A minibinder against an AsnC family transcriptional regulator

The starting design is a helical minibinder of 91 residues that sits against the strands and neighbouring loops of its target, an AsnC family transcriptional regulator from the Terrabacteria group. All structures and effects on binding described here come from computational prediction, not from laboratory measurement.

Target sequence, possibly one domain of the protein: MAVTAVVLLKLEPGKARQAIQRIGRVVGVREAHVITGPWDGICMAEARDLSALGSLVISKIQRVDGVEDTLTCLVV

Starting design: SERELYEDLARKFREYWEESSSAREAYERFEEYARERRGAPGYKANVRAVFKEAVERARREGRQEDALFIALAAAMGADAAEEMMRRLRRR

Structure prediction before any mutation:
Amino acid sequence: MAVTAVVLLKLEPGKARQAIQRIGRVVGVREAHVITGPWDGICMAEARDLSALGSLVISKIQRVDGVEDTLTCLVV
Amino acid sequence: SERELYEDLARKFREYWEESSSAREAYERFEEYARERRGAPGYKANVRAVFKEAVERARREGRQEDALFIALAAAMGADAAEEMMRRLRRR
């Protein structure tokens, strides 16, 4: 069974829409949205296991231009 | 100062966390308290830091669903967070 996480995103001002669009195209990301409030974006990430989920966040999501910080919360 | 704001917000979240009967109640009490400080310099960064600590604390305490609720509520509000959790739990 795949693992799912919610990833909250702090995005660089002025780059939120482009960052979210790129994040939404990452394999394993189901949804990505610009939001308002303390966080600038949210996405849903799925992977085959926890190791793959960690790689998805660190190696793909965090490397998108405009992503400044993330908070990952596993869906249980 | 920004440090003083962070310390105040973090203390209040912890108090509400310990006093409340649910993560939702704690979040709503915190959000009401924090809203009055929305104009302060560094507000968003401090609130992000408070929520990050709160999620990590809930996880360390073995309260994984509460951690998820806090993360979602911080992003979309308590009502939407509960709806999303119901969606995610149905598999």

The binder's third helix runs from the target's Pro38 and Trp39 loop along the strand carrying Asp69 to Thr72. Its fourth and fifth helices cover a mostly nonpolar patch formed by target Val6, Met44, Cys73, Val75 and Val76. Each trial alters the best design so far, called the incumbent, and is compared with it. Changes always name binder residues.

Trial 1 combines L68I, A74S and R91L. Binder Leu68 rests on target Val6, Cys73 and Val75, binder Ala74 grazes target Pro38 and Trp39, and binder Arg91 has no lasting contact. Predicted affinity is lowered, and the starting design stays. Ile68 reaches target Leu74 but loses Val6, Ser74 hydrogen bonds to target Trp39, and Leu91 brushes target Arg30. The lost Val6 contact may matter, though the three effects cannot be separated.

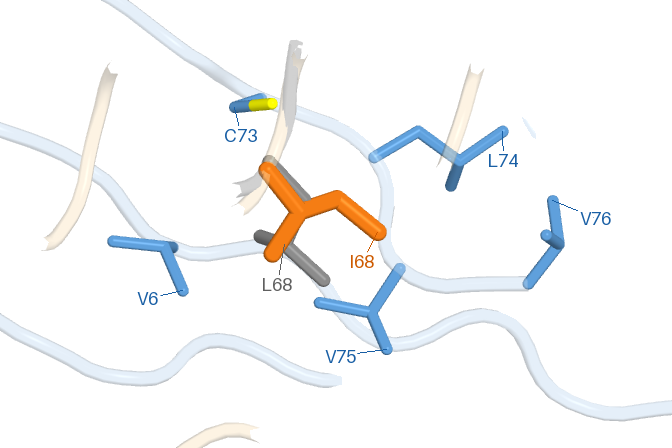
L68I beside target Val6, Cys73, Leu74, Val75 and Val76, with the old side chain gray, the new one orange and target residues blue. The close-ups each come from a single predicted structure, whose polar contacts are dashed; the text counts only contacts that most of the models share.

Trial 2 makes A74G, at the alanine that lightly touches target Pro38 and Trp39. Modelled binding improves, and this variant becomes the incumbent. Gly74 is just as marginal a contact, but binder Lys44 gains a hydrogen bond to the backbone of target Gly37, binder Lys52 meets target Trp39, and binder Ala75 meets target Leu8. Binder Arg48 also loses its close approach to the like charge of target Lys10. Removing the methyl group may let the helices settle differently.

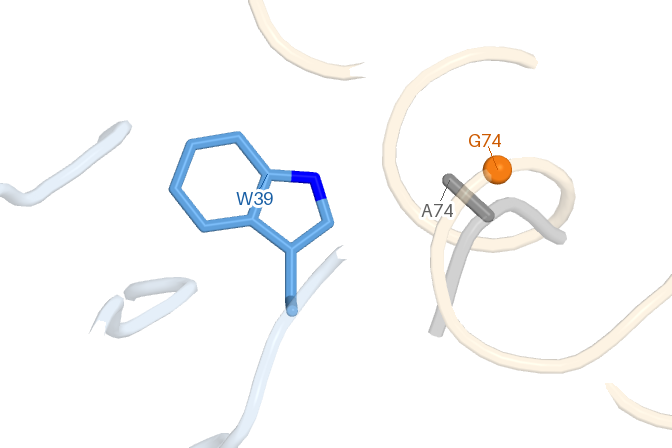
A74G beside target Trp39.

Trial 3 brings L72R, M76T and L88F. Binder Leu72 lies against target Val6, binder Met76 skims target Ile42, and binder Leu88 covers target Met44 and Val75. In silico, affinity declines steeply, and the changes are dropped. The variant has no reliable placement on the target. A charge against nonpolar Val6 and a rigid ring in a leucine's space are both plausible causes.

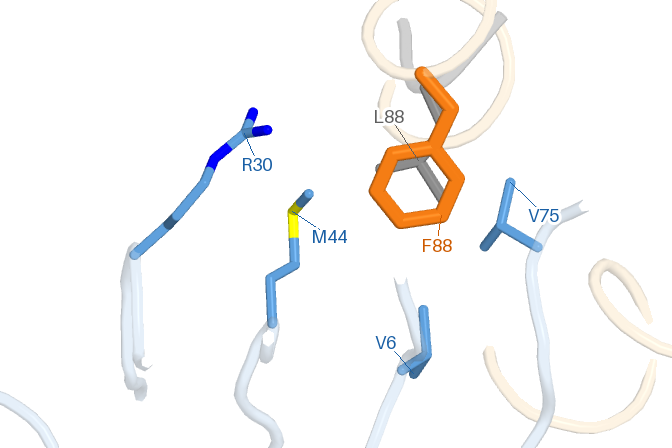
L88F among target Val6, Arg30, Met44 and Val75.

Trial 4 is L68V, at the leucine touching target Val6, Cys73 and Val75. According to the prediction, it makes the binder worse at holding the target, so the incumbent stays. Val68 keeps the latter two contacts but loses Val6, as isoleucine did. This suggests that leucine, which branches farther from the backbone, reaches a spot that these beta-branched residues miss.

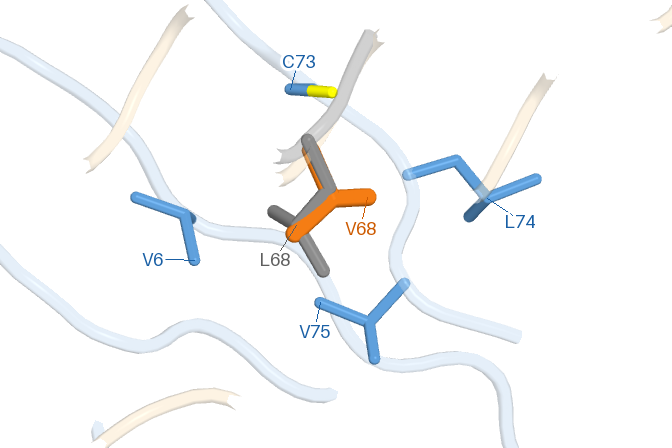
L68V with target Val6, Cys73, Leu74 and Val75.

Trial 5 pairs R59Q with G74A. Binder Arg59 hydrogen bonds to the backbone of target Thr72, and binder Gly74 grazes target Pro38 and Trp39. The pair is a predicted improvement for binding and is carried forward. Gln59 bonds to the backbone of both target Thr72 and Leu74 and lies against Cys73. With alanine restored, the new incumbent differs from the start only by R59Q, so its advantage over the start belongs to glutamine. An amide can both donate and accept hydrogen bonds, which probably suits the exposed backbone of this strand.

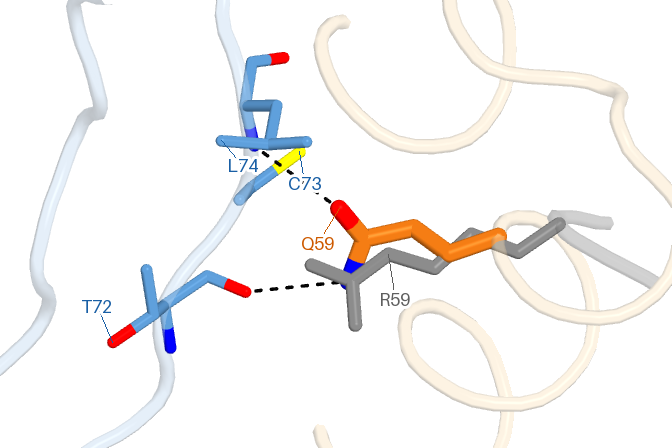
R59Q alongside target Thr72, Cys73 and Leu74.

In trial 6, consider V55E, at a valine seated on target Leu71 and Cys73. Computed affinity is sharply lowered, and valine stays. No dependable bound arrangement emerges. The likely reason is the cost of stripping water from a carboxylate to bury it against nonpolar side chains.

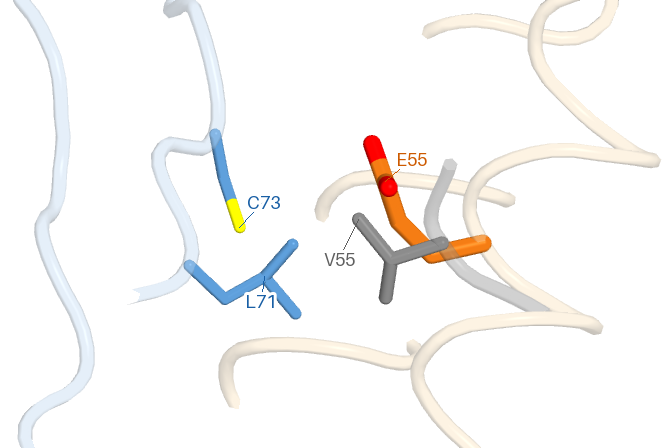
V55E with target Leu71 and Cys73.

Trial 7 combines R48G, K52P and L88M. Binder Arg48 lies against target Lys10, Pro38 and Trp39 and bonds to the Pro38 backbone. Binder Lys52 touches target Trp39 and Leu71, forms a salt bridge with Asp69 and bonds to the Thr70 backbone, while binder Leu88 covers target Met44 and Val75. Predicted binding deteriorates severely, and the incumbent stands. The complex cannot be modelled with confidence. Glycine and proline remove two long, well-connected side chains, and both may also destabilize the third helix.

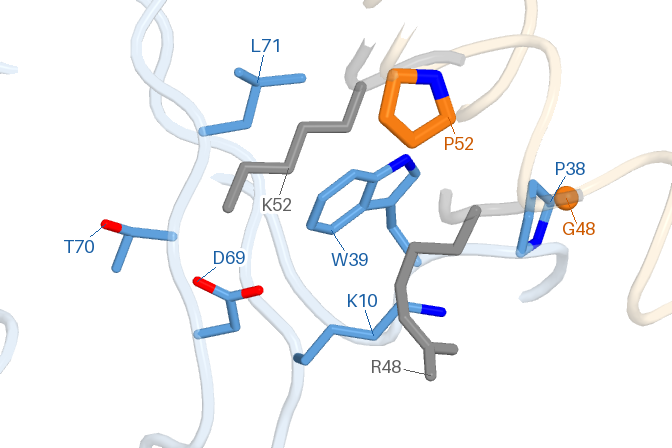
K52P and R48G with target Lys10, Pro38, Trp39, Asp69, Thr70 and Leu71.

Trial 8 makes R48L and V55A, replacing the arginine bonded to target Pro38 and the valine on target Leu71 and Cys73. In silico, affinity falls far below the incumbent's, and neither change is kept. Leu48 still touches target Lys10, Pro38 and Trp39 but cannot make the hydrogen bond, and Ala55 reaches only target Leu71. The binder shifts, its Gln64 losing a bond to the target Leu74 backbone and its Leu68 leaving target Cys73. Loosening two points on one helix may unsettle the neighbouring helix too.

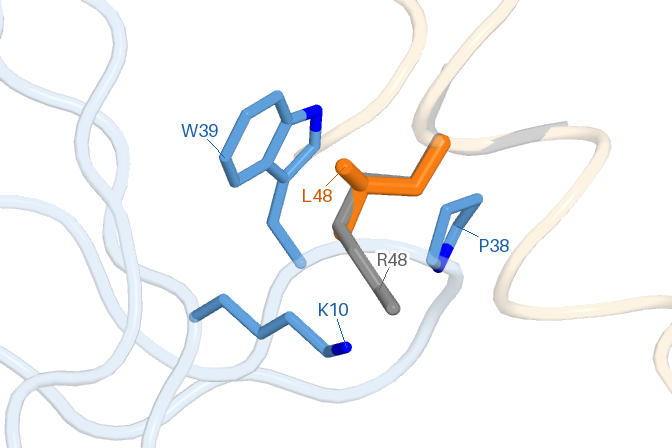
R48L with target Lys10, Pro38 and Trp39.

Trial 9 joins A67I and L88Y. Binder Ala67 only just reaches target Cys73, and binder Leu88 sits on target Met44 and Val75. The prediction makes this variant much worse at holding the target, and it is set aside. Ile67 finds no stable contact, while Tyr88 keeps leucine's partners. Binder Lys52 leaves target Trp39, binder Glu56 leaves target Leu71, and binder Arg87 nears the like charge of target Arg30. Added bulk at either position may disturb the wider fit.

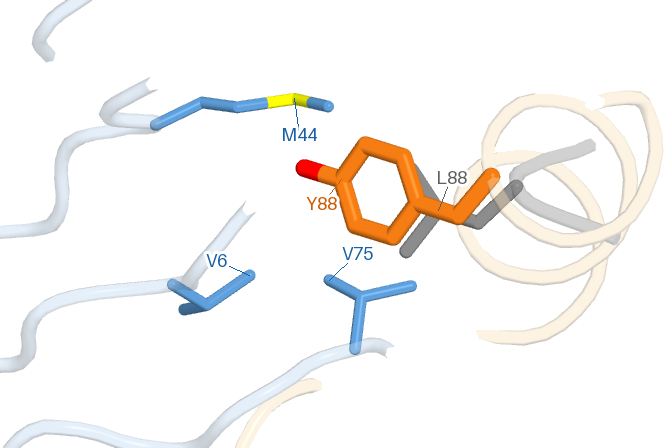
L88Y with target Val6, Met44 and Val75.

Trial 10 brings K44R, R48F and K52P. The three old side chains hydrogen bond to the target backbone at Gly37, Pro38 and Thr70 respectively, and binder Lys52 also pairs with target Asp69. The set is a predicted setback for binding and is not adopted. Arg44 makes no consistent contact, Phe48 rests on target Gly37 and Pro38, and Pro52 touches only target Trp39. New nonpolar contacts apparently do not repay the lost polar ones. A bound arrangement survives, so Pro52 alone is unlikely to explain its absence in trial 7.

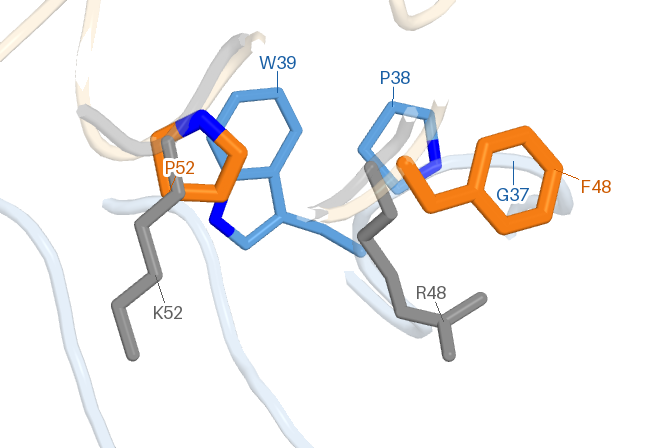
R48F and K52P with target Gly37, Pro38 and Trp39, the old binder laid onto the new pose.

In trial 11, consider Q64I. The glutamine bonds to the backbone of target Leu74 and touches target Val76. Expected affinity is lowered, so glutamine stays. Ile64 touches both residues but has no polar group for the bond, and binder Val55, Gln59 and Leu68 all lose contact with target Cys73. The hydrogen bond may help hold this part of the binder against the strand.

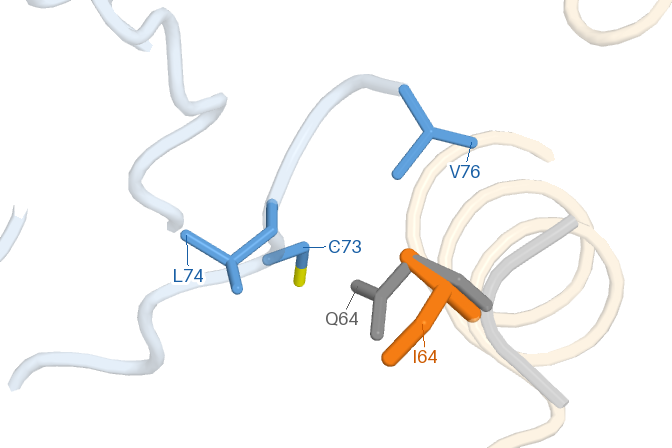
Q64I with target Cys73, Leu74 and Val76.

Trial 12 makes L5F in the first helix and A80G and E83R in the fifth. None of the old residues has a persistent contact with the target. Modelled binding improves, and all three changes enter the incumbent. The new residues make no persistent contact either, so contacts do not explain the gain. An effect on the binder's own fold or charge is possible, but no single change can be credited.

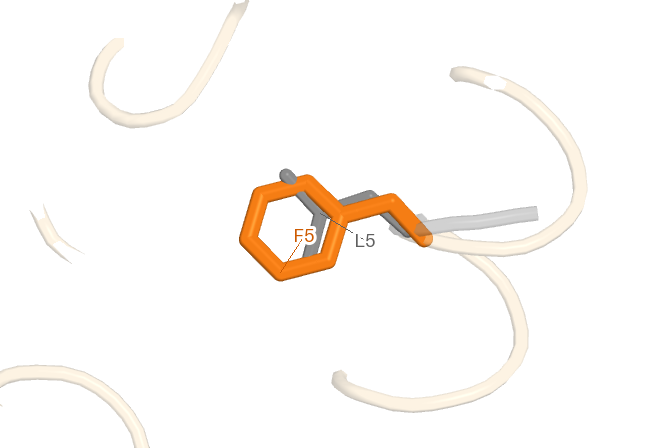
L5F, with no target residue near enough to be drawn.

Trial 13 combines E56R, A74E and R87F. Binder Glu56 leans on target Leu71, binder Ala74 skims target Pro38 and Trp39, and binder Arg87 forms a salt bridge with target Glu31. In silico, affinity declines greatly, and the incumbent is retained. Arg56 scarcely reaches target Leu71, Phe87 loses the salt bridge, and binder Gln64 loses its backbone bond. Glu74 presses on target Pro38 and Trp39 and hydrogen bonds to the latter. As with Ser74, that bond seems insufficient to offset the accompanying losses.

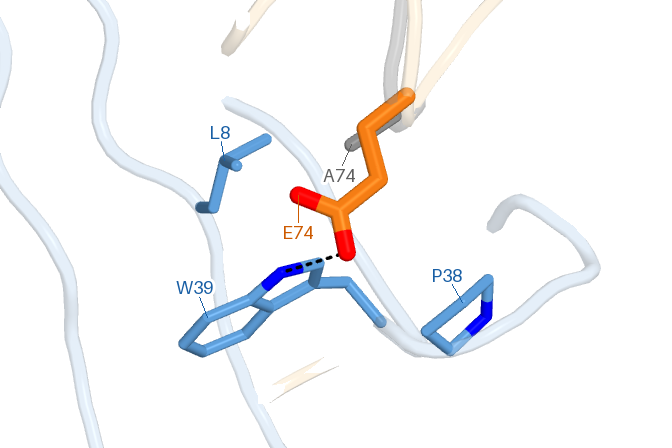
A74E with target Leu8, Pro38 and Trp39.

Trial 14 is V55L, again at the valine on target Leu71 and Cys73. According to the prediction, the binder becomes far worse at holding the target, and valine stays. Leu55 keeps both partners, while binder Lys52 loses target Trp39 and binder Arg91 gains a salt bridge with target Glu46. These contacts hardly explain so large a drop. Together with the glutamate and alanine variants, it suggests a nonpolar site closely fitted to valine's size and shape.

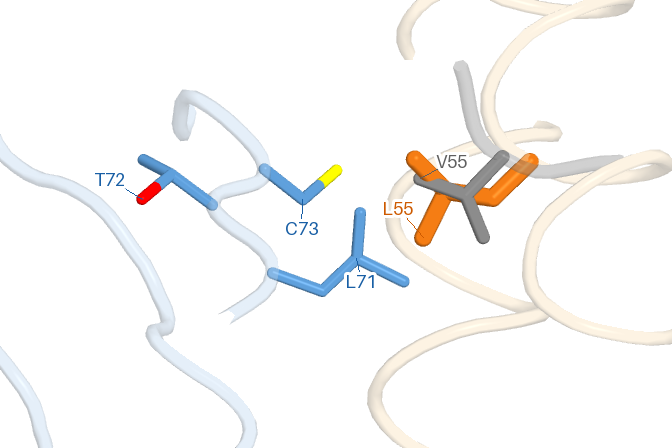
V55L with target Leu71, Thr72 and Cys73.

Trial 15 brings K44E, K52R and A71L. Binder Lys44 now only brushes target Gly37 and Pro38, binder Lys52 engages target Trp39, Asp69 and Leu71, and binder Ala71 sits on target Cys73. The combination is a large computed setback for binding and is discarded. Glu44 has no lasting contact, and Arg52 keeps the salt bridge and bonds to the target Thr70 backbone but leaves Trp39. The new leucine touches target Val6, Leu8, Leu71 and Cys73, while binder Phe51 and Glu56 lose their contacts. It may wedge the surfaces apart, although its effect is not isolated.

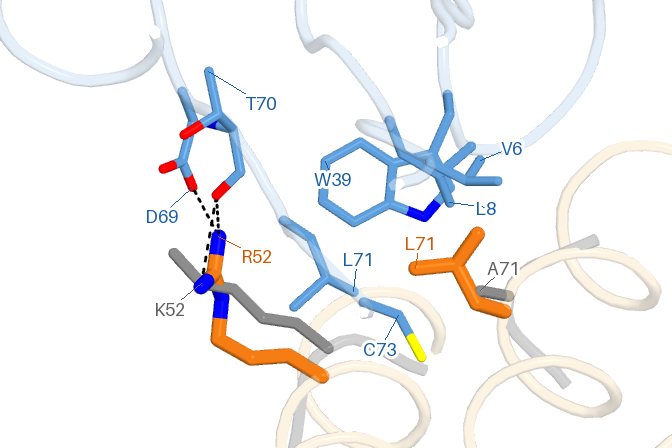
K52R and A71L with target Val6, Leu8, Trp39, Asp69, Thr70, Leu71 and Cys73.

In trial 16, consider R48E, E65Y and A75L. Binder Arg48 bonds to target Pro38 beside Lys10 and Trp39, binder Glu65 grazes target Val76, and binder Ala75 lightly meets target Leu8, Ile35, Thr36 and Ile42. Predicted affinity is greatly lowered, and the incumbent stays. The variant's position on the target is uncertain. Glutamate might seem a better neighbour for target Lys10, but it cannot donate arginine's hydrogen bond, and the new leucine may crowd its pocket.

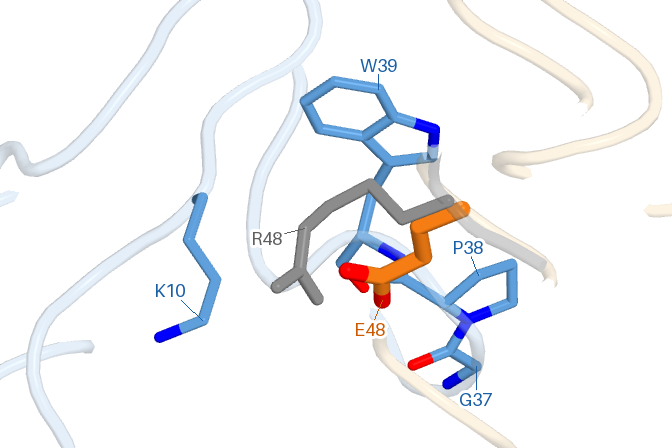
R48E with target Lys10, Gly37, Pro38 and Trp39, the variant laid onto the earlier design's pose.

The best design overall is the incumbent from trial 12, carrying L5F, R59Q, A80G and E83R. It is predicted to bind far better than the start, and its interface is modelled with confidence.

Final design: SEREFYEDLARKFREYWEESSSAREAYERFEEYARERRGAPGYKANVRAVFKEAVERAQREGRQEDALFIALAAAMGADGAERMMRRLRRR

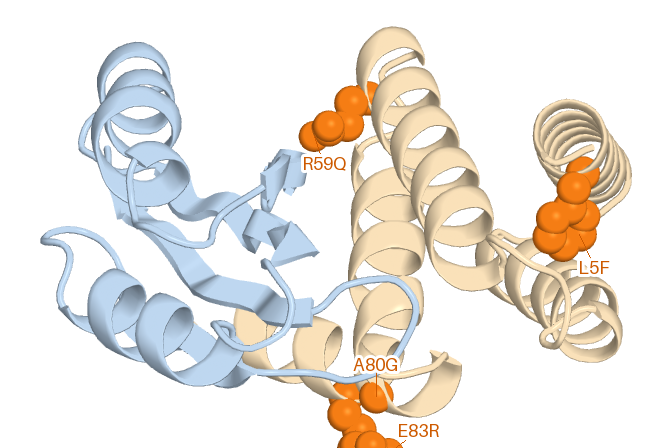
The whole final complex, with the target pale blue, the binder pale orange and side chains that differ from the start as orange spheres.

Against this target, the predictions favor closely fitted nonpolar side chains flanked by hydrogen bonds to the target backbone. Binder position 55 suits valine, on target Leu71 and Cys73, and position 68 suits leucine, which reaches target Val6. Glutamines at binder positions 59 and 64 engage the backbone at target Thr72 and Leu74. These four preferences rest on comparisons that differ by a single change.

Less directly, the predictions favor keeping binder Arg48 on the target's Pro38 loop, binder Lys52 and Arg87 paired with target Asp69 and Glu31, and binder Leu72 and Leu88 on the nonpolar patch. They disfavor charges on the nonpolar contacts, a larger or smaller residue at binder position 55, and giving up backbone hydrogen bonds for extra hydrophobic contact. Proline at binder position 52, aromatic rings at 88 and added bulk at 67, 71 or 75 appear only in variants predicted to bind less well, though always alongside other changes.